# A nanobody against the SPT4 homolog from Saliceae

Target, the transcription elongation factor SPT4 homolog: MGSAAAQIPTSFGHELRACLRCRLVKTYDQFRESGCENCPFFKMDEDHERVVDCTTPNFTGIISVMDPSRSWAARWLRIGRFVPGCYTLAVSEALPEDLQNLCEDERVPYIPPKRV

Starting nanobody, numbered sequentially along the chain: QVQLQESGGGSVQPGGSLTLSCAASGYTFSGYDMGWFRQAPGKENEGVAAISTDGSSTTYADSVKGRFTISRDNAKDTVYLRMNSLKPEDTAIYYCASRPDDTRYPQIRIYWGQGTQVTVSS

Backbone model:
């Protein structure tokens, strides 16, 4: 089973996806293997549909954070309490409504991207 | 709708100066913390500077402390980055960012500008 420790994408040019809740960036295969380390309640590991529903290939910008708790930028971006790793600056899609309800049921914060 | 528009980028020699501006519209600017991030060629994004809603608190990356100054003018809905003693390492696209100052609920909704290029070369 995957760990909570940081995973660096094996290739920055191949099938990168960002978690729609925490913005963690990994490859599709990494999400299939170990899920999102910040969002275990999504249960993405070994579940193709959950990976597709909880992540997006449509994201803008990447920042690597090796020590989020000691990075002012990570705290400013509201990822200071997340695992070390690569994060996107922005996602443009929202979680499917069922998964937004899951976040509410799990009592974890989720704010969808603002729409015009 | 929310818009952040950067300006003031350009090319300068090492040791030169530039001032970047970021004009905000479509929201109550004074309720938002502002920041500058940059992405150098072939590198990932990094934080450069941030300023609180009223300007009372500022933070800088170690690499720019003493050389860069962030400021804001809430009457003009604008944040500035004055960059002195520029080095080739400062070459990057600089992005303005806007974050709500409300800490009662964890917010991840951050607004970003389109970026302005700064090039420092001899």

All structures and binding effects described here were predicted, not measured.

## CDR3 and the target's loops

Round 1 tried Q107→M/I108→V, which outperformed the starting design in predicted binding and became the baseline. In CDR3, Q107 had touched only target I111, whereas methionine also reached target R21, F82 and P109. Its flexible, nonpolar side chain plausibly suited this largely hydrophobic patch, though neither swap was tested alone. V108 kept isoleucine's contact with target R78. Binder Y105 left target I111 and gained a hydrogen bond from its backbone to R78.

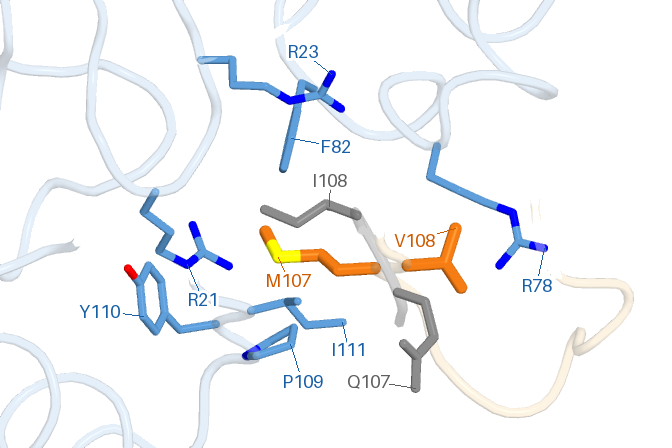
Q107→M/I108→V near target R21, R78, F82, P109 and I111, with old side chains gray, new ones orange and target residues blue. Dashes in these pictures mark polar contacts in a single prediction; only those that persist from model to model count as bonds in the text.

In round 2, S98→D/T103→D weakened the modelled interaction, and the baseline stayed. These CDR3 positions only grazed target W76 and R78, respectively, before and after. Neither aspartate formed a salt bridge, so the added charge may have been a cost without a return, but the contacts gave no clear explanation.

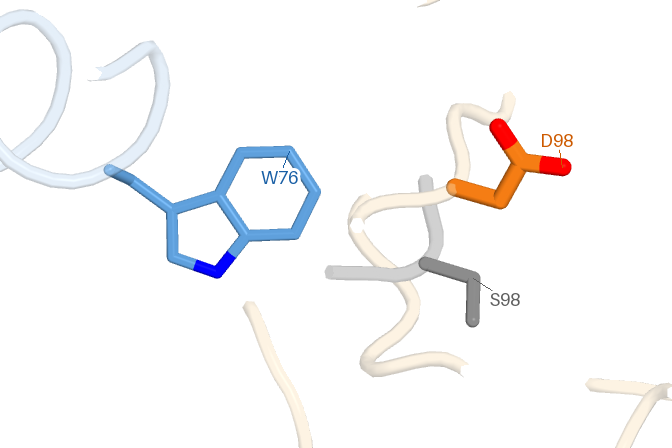
S98→D beside target W76.

Round 3's R99→L/R109→P severely compromised predicted affinity and was dropped. The variant could not be placed reliably on the target. Binder R99 had lain against target W76 and hydrogen-bonded to its backbone, while binder R109 had bonded to the backbone of target P112 and touched I111 and K114. Neither new side chain could donate a hydrogen bond, which may have mattered.

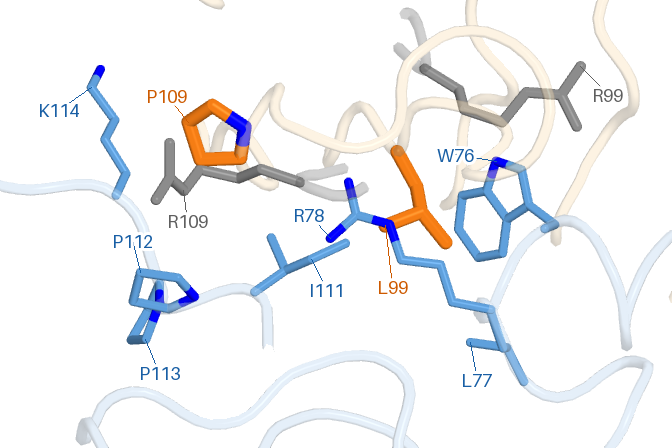
R99→L/R109→P near target W76, R78, P112 and K114.

With R99→L/P100→V in round 4, the baseline remained by far the better predicted binder. Again no dependable complex emerged. Binder P100 had only brushed target R78, but its ring may have shaped CDR3. The recurring leucine cast suspicion on position 99 without isolating it.

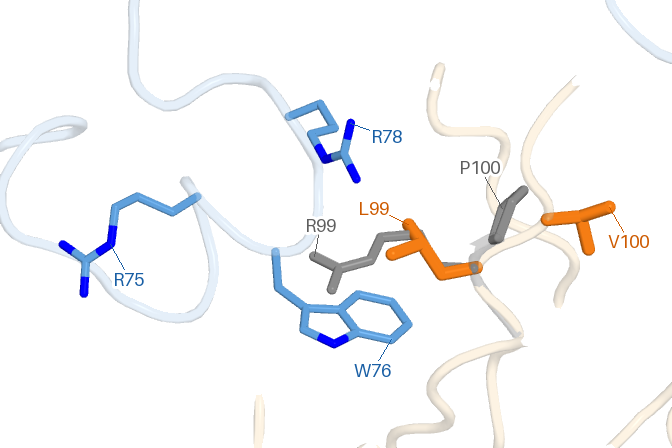
R99→L/P100→V laid onto the earlier design's pose, near target R75, W76 and R78.

Round 5, D102→W/I110→T, greatly weakened the computed interaction and was set aside. The binding mode became uncertain. The backbone of binder D102 had hydrogen-bonded to target R78, and binder I110 had rested against target W76 and L77. A bulky indole could have disturbed the loop, or the smaller, polar threonine could have covered that nonpolar helix poorly.

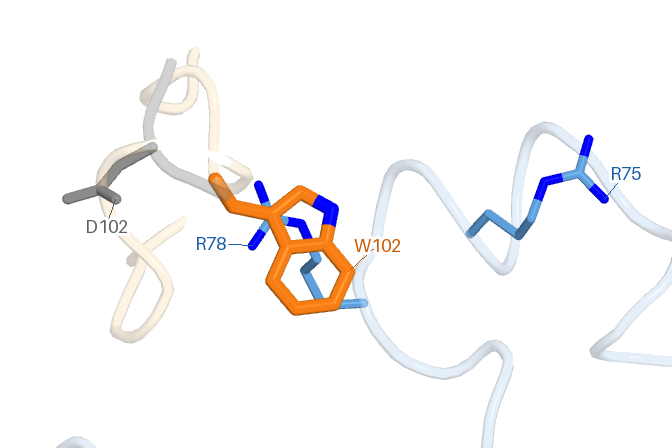
D102→W laid onto the earlier design's pose, near target R75 and R78.

## Around target W76 and R78

In round 6, A97→I/Y111→W sharply reduced predicted affinity and was not kept. These positions at the two ends of CDR3 still touched target W76 and K114, respectively, but the nanobody shifted. Binder F37 gained target A73, among other new contacts, while binder E44 lost its packing against target I62 and M107 lost target P109. The extra bulk may have pushed the binder out of register.

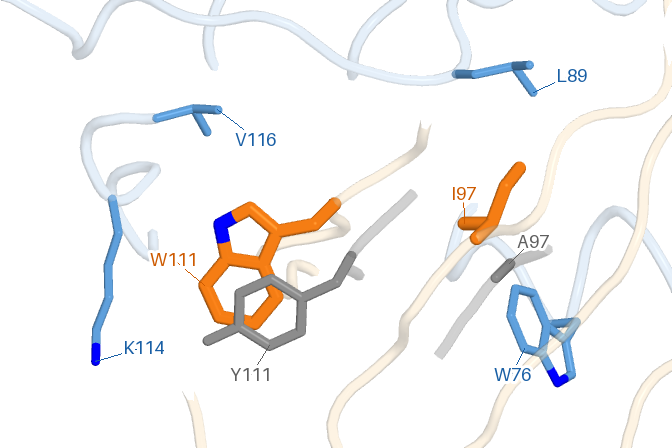
A97→I/Y111→W near target W76, L89, K114 and V116.

Round 7 made the single swap R99→Q, which beat the baseline in predicted binding and replaced it. Arginine had put a positive charge close to target R78. Glutamine kept both the contact with target W76 and the hydrogen bond to its backbone, and added a hydrogen bond to R78. Trading repulsion for a neutral polar partner was the likely benefit, even though binder A50 lost touch with W76.

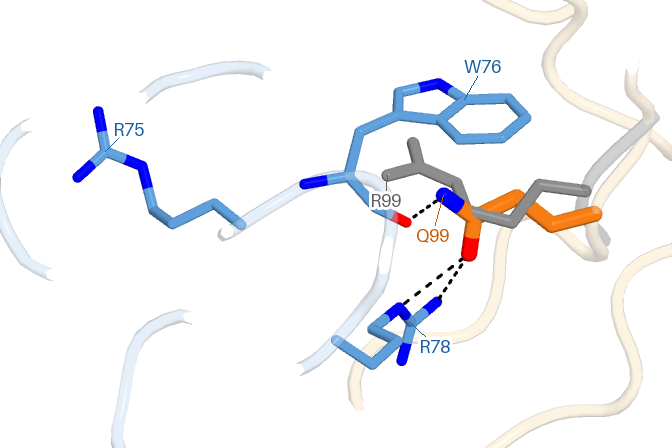
R99→Q beside target R75, W76 and R78.

Round 8's P106→F/Y111→W weakened the modelled interaction, leaving the baseline in place. Binder P106 had met target P109, and phenylalanine reached target R81 and F82 as well. W111 leaned on target K114, which tyrosine had by then only skimmed. More contact did not help, perhaps because proline had steadied the loop or because tryptophan, also present in round 6, fitted poorly.

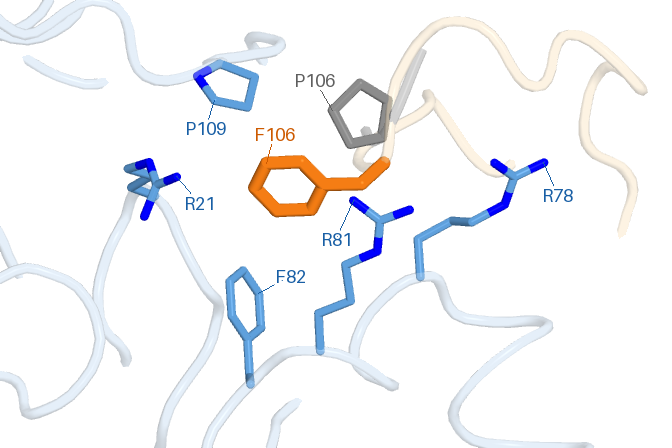
P106→F near target R81, F82 and P109.

In round 9, D33→Q/Y105→A boosted predicted affinity, and both swaps entered the baseline. In CDR1, D33 had hardly reached target W76, whereas the longer, neutral glutamine hydrogen-bonded to it. A105 kept the backbone hydrogen bond to target R78, which evidently needed no aromatic ring. Binder M107 added target Y110 and binder I110 settled against W76, while binder R109 left target I111. The new bond was a plausible contributor, but the two swaps were not separated.

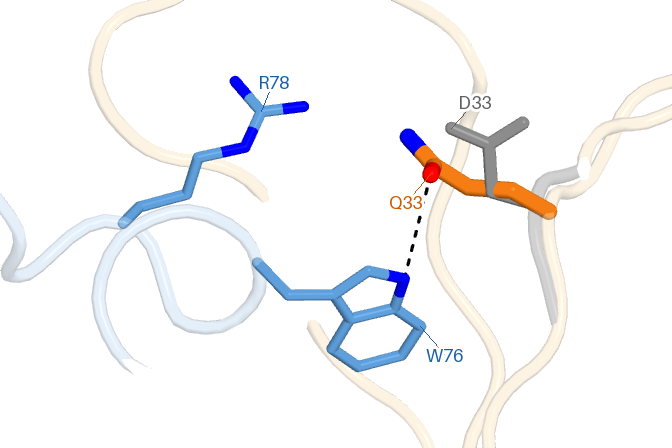
D33→Q beside target W76 and R78.

Round 10, Q99→R/P106→E, fell far short of the baseline in predicted binding and was discarded. Arginine brought back the like charge near target R78 and made neither of glutamine's hydrogen bonds, consistent with round 7's preference for glutamine. Binder E106 still touched target P109, but replacing a rigid nonpolar ring with a charge may have added to the loss.

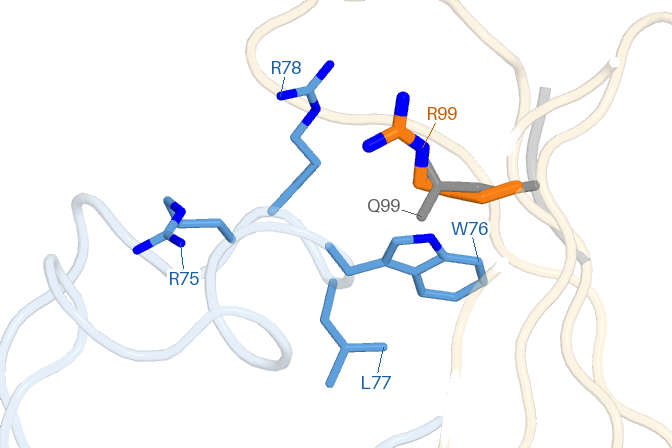
Q99→R beside target W76, L77 and R78.

## CDR1 and the target helix

In round 11, G35→N/A50→I greatly weakened the predicted interaction and was rejected. No trustworthy placement was found. G35 in CDR1 had sat at the edge of target W76, and A50 in CDR2 had lain against target W72. These small residues may have left room for the two tryptophans that larger side chains took away.

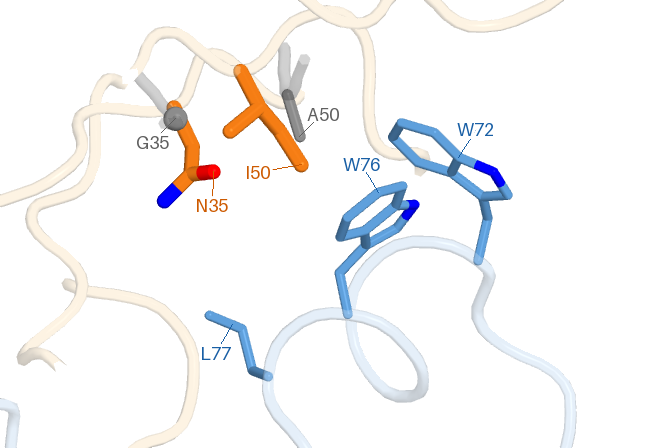
G35→N/A50→I near target W72, W76 and L77.

Round 12's G35→K/D102→L cut computed affinity sharply, so the baseline held. This complex was also unresolved. Lysine would have brought length and charge next to target W76. Leucine could in principle have kept binder D102's backbone bond to target R78, but may have changed the loop that presented it.

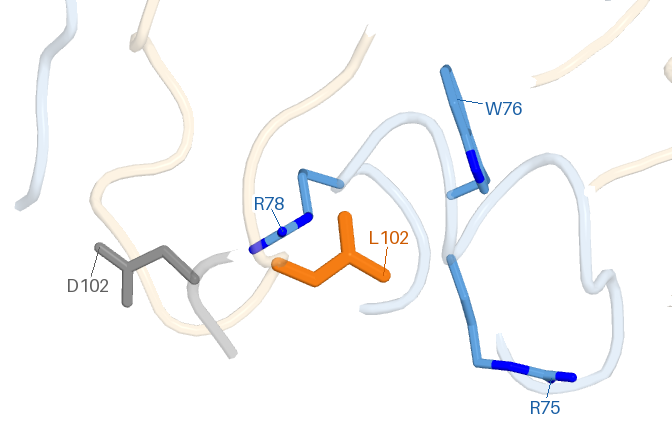
D102→L laid onto the earlier design's pose, near target R75, W76 and R78.

Against G35→L/R109→W in round 13, the baseline stayed much the better predicted binder. The variant had no reliable binding mode, so a nonpolar residue at binder position 35 fared no better in this pairing. Tryptophan also displaced an arginine that had bonded to the backbone of target P112 and lain along P113 and K114.

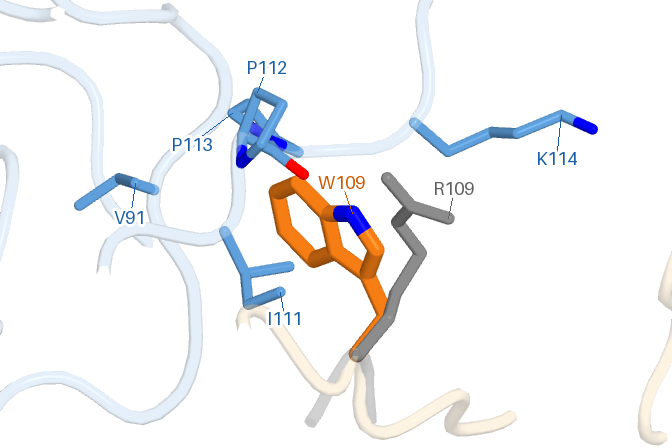
R109→W laid onto the earlier design's pose, near target I111, P112, P113 and K114.

Round 14, G35→R/I110→L, greatly weakened the modelled interaction and was not carried forward. Placement was again uncertain. Leucine preserved the hydrophobic character of binder I110, which had touched target W76 and L77, so arginine seemed the likelier problem. Every replacement of G35 had ended this way, suggesting a lack of space, although each came with a second swap.

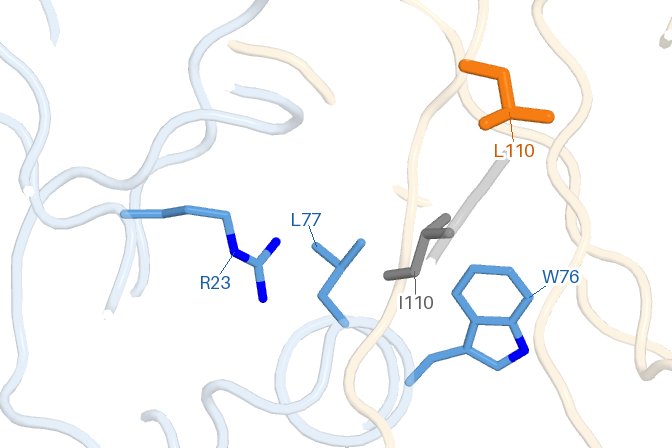
I110→L laid onto the earlier design's pose, near target R23, W76 and L77.

## CDR3 and neighbouring CDR1

In round 15, Q33→E/R109→P lowered predicted affinity and was dropped. Glutamate lost binder Q33's hydrogen bond to target W76 and scarcely touched it, much like the original aspartate. Proline kept contact with target K114 but lost P113 and the bond to the P112 backbone. The complex still formed in the model, hinting that R109→P alone did not explain round 3.

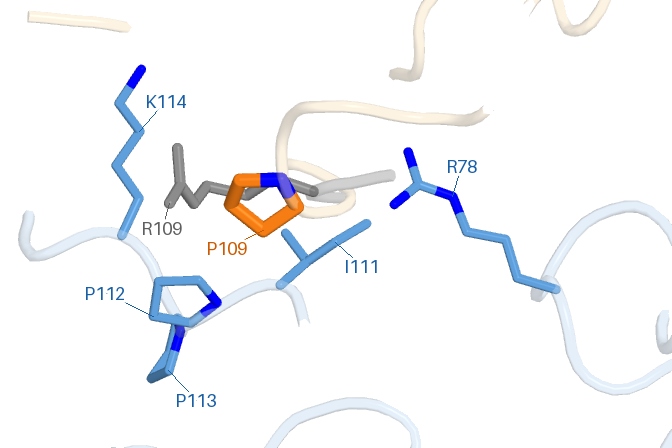
R109→P beside target I111, P112, P113 and K114.

Round 16's Q99→F/P106→S left the baseline far ahead in predicted binding. The variant found no convincing position on the target. Phenylalanine could not make binder Q99's hydrogen bonds to target W76 and R78, echoing the leucine variants. Serine also removed the proline that had met target P109, so responsibility remained unclear.

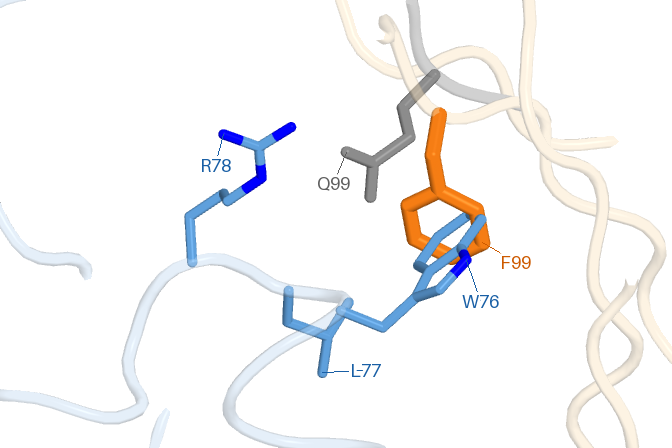
Q99→F laid onto the earlier design's pose, near target W76, L77 and R78.

In round 17, P100→T/V108→L greatly weakened the computed interaction and was not kept. Binder T100 lost proline's faint contact with target R78, while L108 touched R78 as valine had. Such small contact changes did not explain the size of the drop. An altered CDR3 shape was one possibility.

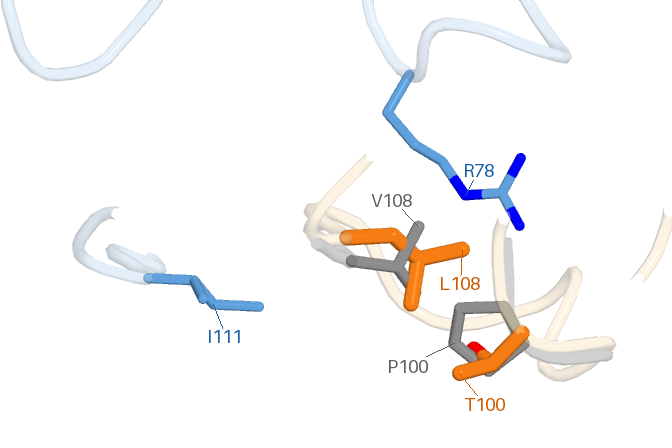
P100→T/V108→L near target R78 and I111.

## What the target favors

The best design was the round 9 baseline, carrying D33→Q/R99→Q/Y105→A/Q107→M/I108→V. It was predicted to bind far better than the start, with a confidently modelled interface.

Final sequence: QVQLQESGGGSVQPGGSLTLSCAASGYTFSGYQMGWFRQAPGKENEGVAAISTDGSSTTYADSVKGRFTISRDNAKDTVYLRMNSLKPEDTAIYYCASQPDDTRAPMVRIYWGQGTQVTVSS

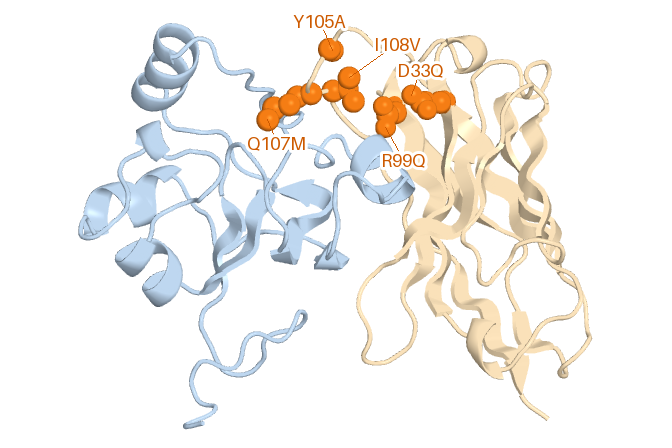
The whole final complex, with the target pale blue, the binder pale orange and side chains that differ from the start as orange spheres.

The predictions favored a snug, mostly nonpolar surface against the target's W72, W76 and L77, supplied by binder F37, A50, T59, A97, I110 and W112. Framework E44 and N45, never swapped, hydrogen-bonded to the target strand at S64 and I62.

Near target W76 and R78, they favored neutral hydrogen-bonding side chains: glutamine at binder position 99, the only swap tested alone, and probably at 33. Binder positions 102 and 105 held R78 through their backbones, with alanine sufficient at 105 and valine alongside at 108. Toward the target's C-terminal tail, the preferred design used a flexible nonpolar M107 against F82 and P109 to I111, and a hydrogen-bond donor, R109, for the P112 backbone.

The predictions argued against positive charge or purely nonpolar side chains at binder position 99. On the weaker evidence of paired swaps, they also disfavored acids at 33, any side chain at 35, more bulk at 50, 97 or 111, and replacing binder P100, D102, P106, R109 or I110.